Nanobody variants against Haloarcula marismortui L-malyl-CoA/beta-methylmalyl-CoA lyase

The target lyase (citE1): MTRLCRTFQTAPAAIPNDNSAKFLVSGLTSKGFQAPDWLVPDIEDGTAPSMKDEAVDNIIEHIPDHADDFAGDILPRVEWAYDDANARERGIEQVTRLAEAVGEELDGFVFPKVGRLDDVRDAAGVIADAERDAGLPEGTLEMAIILETAPGRSDLREICQYATDSRLSGLVFGPVDYTAELGGRTLDGERPRWDGLLEALSNETSAADIVAIGGPFDQLFHERAGVTYYNAEGYADQVAYEATIGIDGSWSLHPKQTEQANRIHMPTVEEMERDLHKIESFNEAKREGTGAVVVDGQMVDEATYKNFANTVKTVRAIDETHPAQTEAYYDDDLLARARDVELIFG

The starting nanobody: QVQLQESGGGLVQPGGSLRLSCAASGFTFSQYEMSWVRQAPGEGREWVSYISESGGSTYYADSVKGRFTIARDNVKNTLYLLMDSLKSDDTAVYYCARGFTLAFKGTYMYGIDVWGQGTQVTVSS

The nanobody leaned mainly on CDR3, which covered a hydrophobic patch at target P12, I15, P16 and F23, another around L220, F221 and L253, and the strand from V227 to Y230. Target K22, D45, D177 and K256 supplied charges. Numbering is sequential along each chain and follows no antibody scheme.

All structures and binding outcomes here were computed, not measured. Each design was compared with the best so far, called the parent sequence.

Computed against the starting sequence, I to L at position 112 in CDR3 was flat for binding. Both residues made backbone hydrogen bonds with target T228 and Y230. Leucine added packing on target V227 without evident benefit, and the parent sequence stayed.

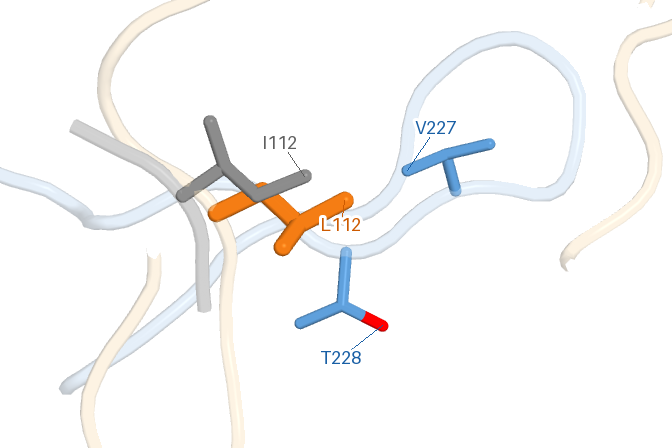
I to L at position 112, with the old side chain gray, the new one orange, and target V227 and T228 blue. Only one of the repeated predictions is pictured each time, with dashes for its possible hydrogen bonds; the discussion ignores those that don't recur across predictions.

The variant with A to I at position 103 in CDR3 showed essentially unchanged predicted binding. Isoleucine lay against target P12 and F23, as alanine had. Binder F104 shifted its packing and binder K105 lost its salt bridges to target D45 and D177, so gains and losses may have cancelled. Alanine was retained.

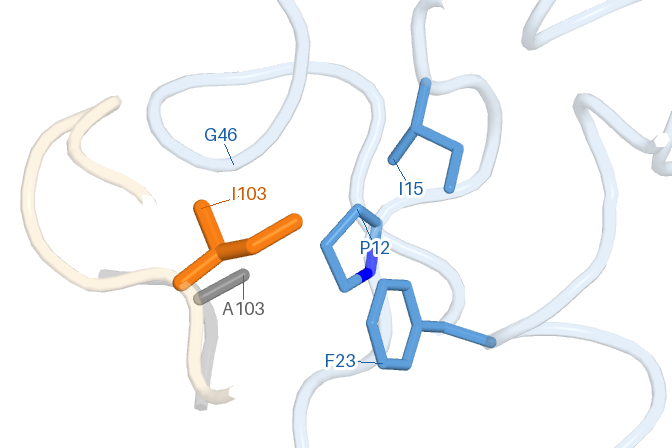
A to I at position 103, with target P12, I15, F23 and G46.

In the predictions, I to M at position 112 appeared to boost binding slightly. The backbone bonds to target T228 and Y230 persisted, and binder F104 picked up target D218, but the contacts at 112 itself did not explain the gain. M112 was carried forward.

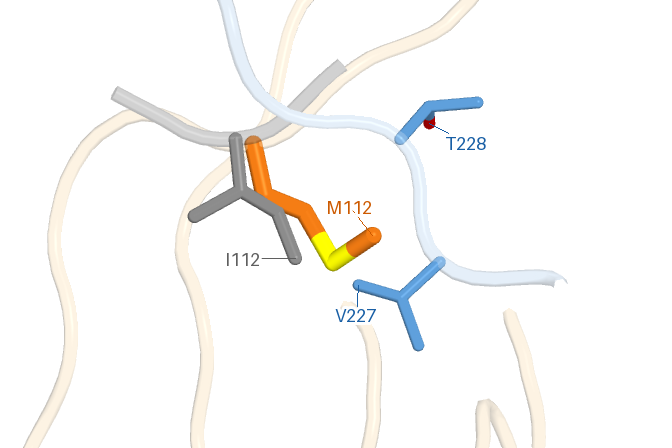
I to M at position 112, beside target V227 and T228.

The modelled outcome of Q to H at position 31 in CDR1 was no real change in engagement. Glutamine had no lasting contact, and histidine only grazed target T29. New hydrogen bonds from binder S54 and S57 to target D18 brought no net advantage, and the mutation was dropped.

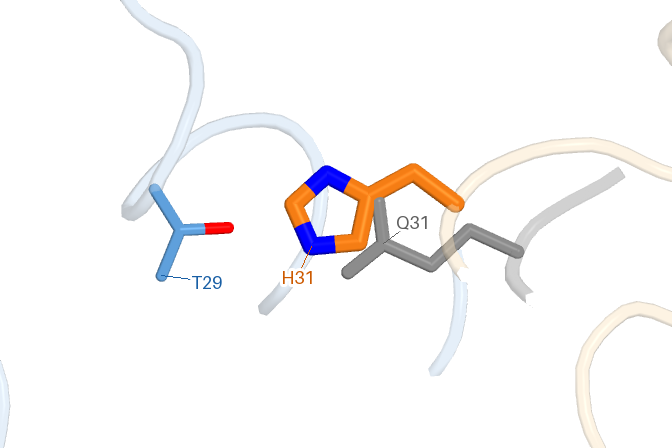
Q to H at position 31, near target T29.

Computed against the parent sequence, D to Y at position 113 in CDR3 was strongly negative for binding. Aspartate had packed against target Y230 and formed a salt bridge with K256. The variant could not be placed reliably, so blaming the lost charge or added bulk is only an inference. D113 stayed.

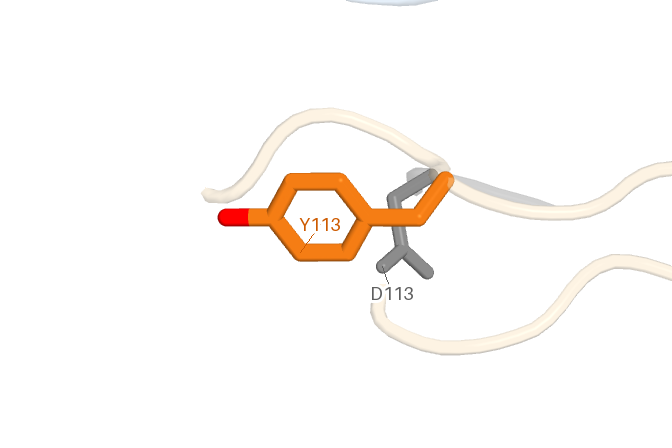
D to Y at position 113, with the old binder laid onto the new pose and no target residue close enough to draw.

The variant with Q to R at position 31 showed slightly better predicted binding. Where glutamine had found no steady partner, arginine hydrogen-bonded to target S26, T29 and S30, including the S26 backbone. Its reach and multiple donors probably suited this hydroxyl-rich stretch. R31 joined the parent sequence.

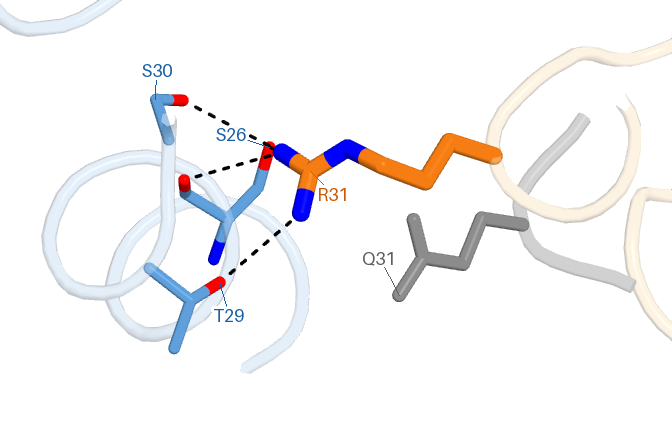
Q to R at position 31, with target S26, T29 and S30.

In the calculations, K to E at position 105 with M to L at position 112, both in CDR3, appeared to compromise binding. Lysine had paired with target D45 and D177 and rested on V176, whereas glutamate put a negative charge beside D45. Leucine preserved the backbone bonds and had been neutral against isoleucine earlier, making charge reversal the likelier cause. Neither mutation was kept.

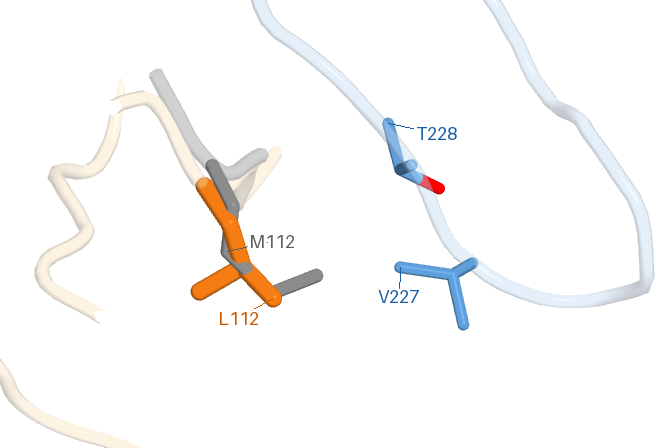
M to L at position 112, beside target V227 and T228.

The predicted outcome of R to T at position 31 with R to E at position 98 was an improvement in engagement. Threonine gave up the hydrogen bonds to target S26, T29 and S30. At the base of CDR3, however, R98 had held a positive charge near target K256, and glutamate made a salt bridge there instead. Binder Y32 also settled against that lysine. Turning repulsion into attraction plausibly outweighed the lost bonds, although neither mutation was tested alone. Both were carried forward.

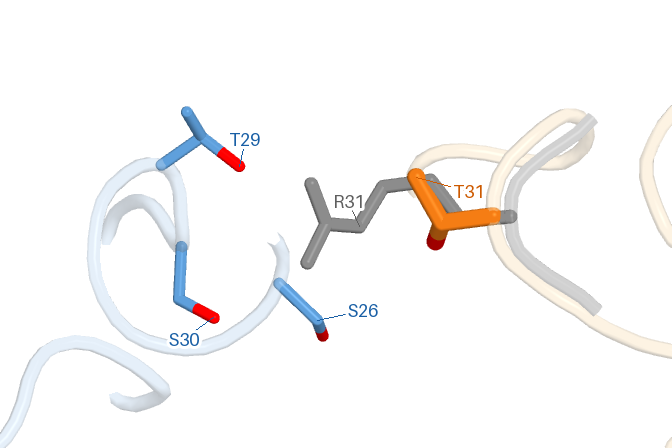
R to T at position 31, with target S26, T29 and S30.

Computed together, L to A at position 102, G to M at position 111 and M to W at position 112 were strongly negative for binding. Binder L102 had packed against target L220, F221, L253 and H254, while binder G111 skimmed target F221 and T228, next to the backbone pairing at 112. No dependable pose emerged. Lost hydrophobic contact and crowding at the strand were both possible, and the parent sequence stood.

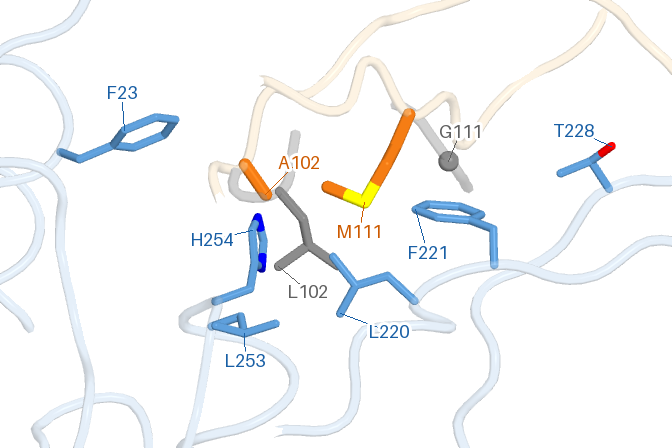
L to A at position 102 and G to M at position 111, with target F23, L220, F221, T228, L253 and H254.

The variant with F to Q at position 100, L to I at position 102 and Y to H at position 110 showed far poorer predicted binding. In CDR3, F100 had lain against target Y230, H254 and K256, with L102 on the adjoining hydrophobic patch and Y110 making only glancing contact. Losing the F100 ring may have mattered, but the new pose was too uncertain to interpret. The design was set aside.

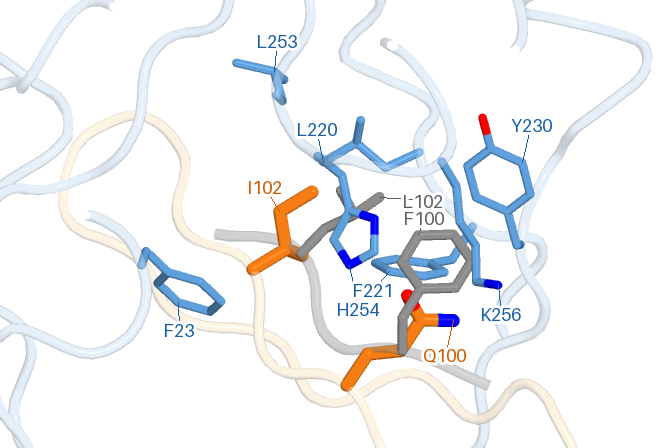
F to Q at position 100 and L to I at position 102, with target residues including L220, F221, Y230, H254 and K256.

In the model, A to F at position 103, M to V at position 109 and D to M at position 113 appeared to compromise binding severely. Phenylalanine extended alanine's contact with target P12 to I15, P16 and F23. But the shorter valine kept target F221 while losing L220, and M113 retained packing without the salt bridge to target K256. Binder L102 and F104 also lost contacts. These losses may have masked a useful ring at 103. None of the mutations was kept.

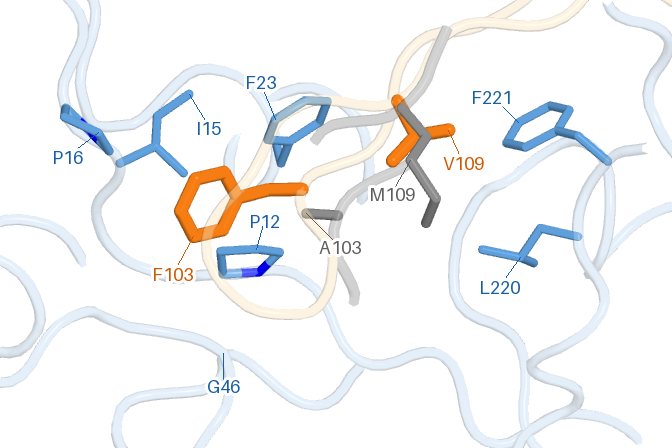
A to F at position 103 and M to V at position 109, with target P12, I15, P16, F23, G46, L220 and F221.

The computed outcome of L to V at position 102, A to Y at position 103 and F to Y at position 104 was improved engagement. Y103 spread across target P12, I15, P16 and F23, where alanine had reached only P12. V102 held target L220 and H254 but lost F221 and L253, while Y104 held target D218 and L253 but lost P216. Binder F100 took up target F221, and binder Y108 gained a hydrogen bond to the target P16 backbone. Aromatic coverage of the nonpolar patch was a plausible contributor, though it was not isolated. All three mutations entered the parent sequence.

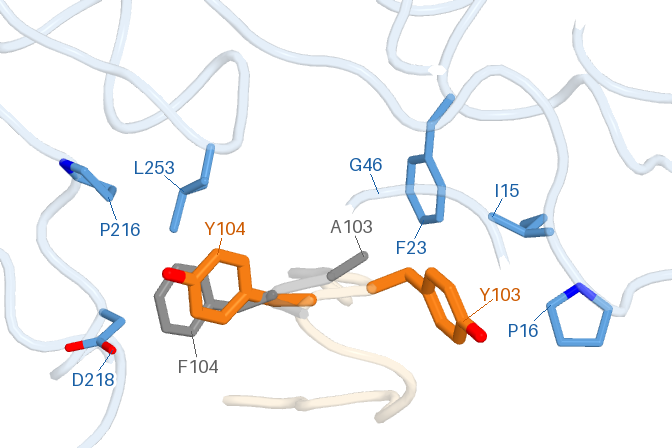
A to Y at position 103 and F to Y at position 104, with target I15, P16, F23, G46, P216, D218 and L253.

Computed against that parent sequence, E to Y at position 98 with M to Y at position 112 was strongly negative for binding. Y112 kept the backbone bonds and added packing on target V227, but Y98 lost the salt bridge to target K256 and found no replacement. Binder Y32 let go of target Q34 and K256, and binder E53 of target K22. The lost polar pairings probably contributed, and neither mutation was retained.

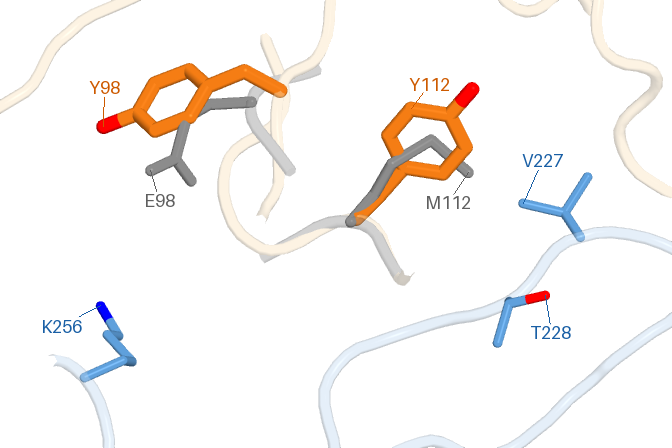
E to Y at position 98 and M to Y at position 112, with target V227, T228 and K256.

The variant with Y to M at position 104 and Y to L at position 110 showed much poorer predicted binding. Y104 had packed against target D218 and L253, whereas methionine merely brushed L220 and L253. Position 110 stayed peripheral. Binder V102, Y103 and K105 also lost contacts, suggesting that one or both rings helped to shape the loop. The parent sequence was kept.

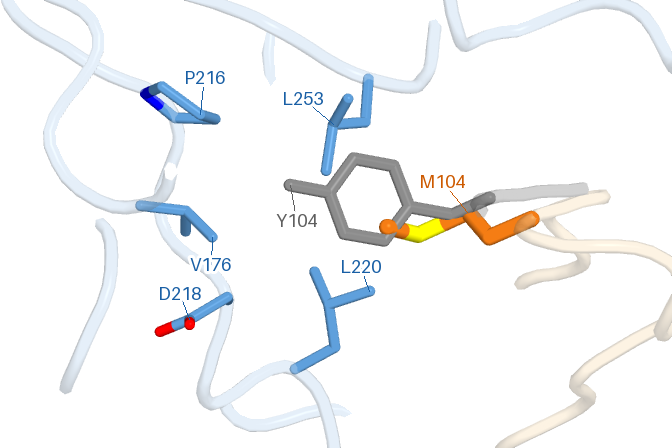
Y to M at position 104, with target V176, P216, D218, L220 and L253.

The best design in the series differed from the start by T31, E98, V102, Y103, Y104 and M112. It ranked far above the start for predicted binding, with a confidently modelled interface.

Its sequence: QVQLQESGGGLVQPGGSLRLSCAASGFTFSTYEMSWVRQAPGEGREWVSYISESGGSTYYADSVKGRFTIARDNVKNTLYLLMDSLKSDDTAVYYCAEGFTVYYKGTYMYGMDVWGQGTQVTVSS

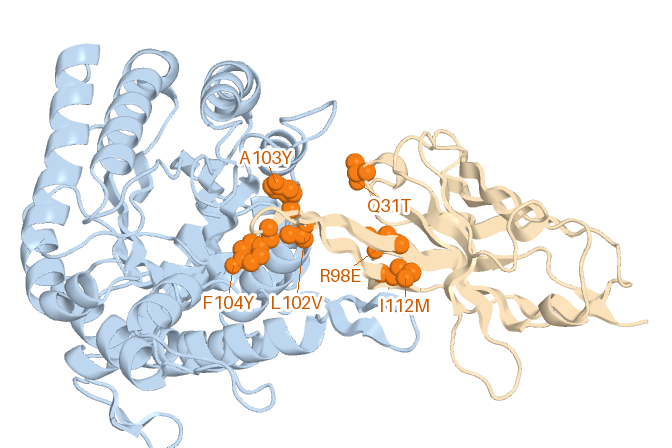
The whole final complex, with the target pale blue, the binder pale orange and side chains that differ from the start as orange spheres.

The predictions favored a binder that matched the target's charges: acidic residues at 98 and 113 around target K256, lysine at 105 by target D45, and the unvaried E53 facing target K22. For packing, they favored aromatic rings at binder 100, 103 and 104, against target Y230, F23 and L253 respectively, with valine or leucine at 102 and methionine at 109 around target L220. Position 112 paired with the target strand through its backbone, with a slight preference for methionine, while hydrogen bonds from position 31 were dispensable.

The predictions disfavored like charges near target K256 or D45, loss of either acid at 98 or 113, loss of the rings at 100, 104 or 110, and alanine at 102 combined with extra bulk at 111 and 112. Most of these preferences came from grouped mutations, and the only large effect traced to a single mutation was the penalty for replacing D113 with tyrosine.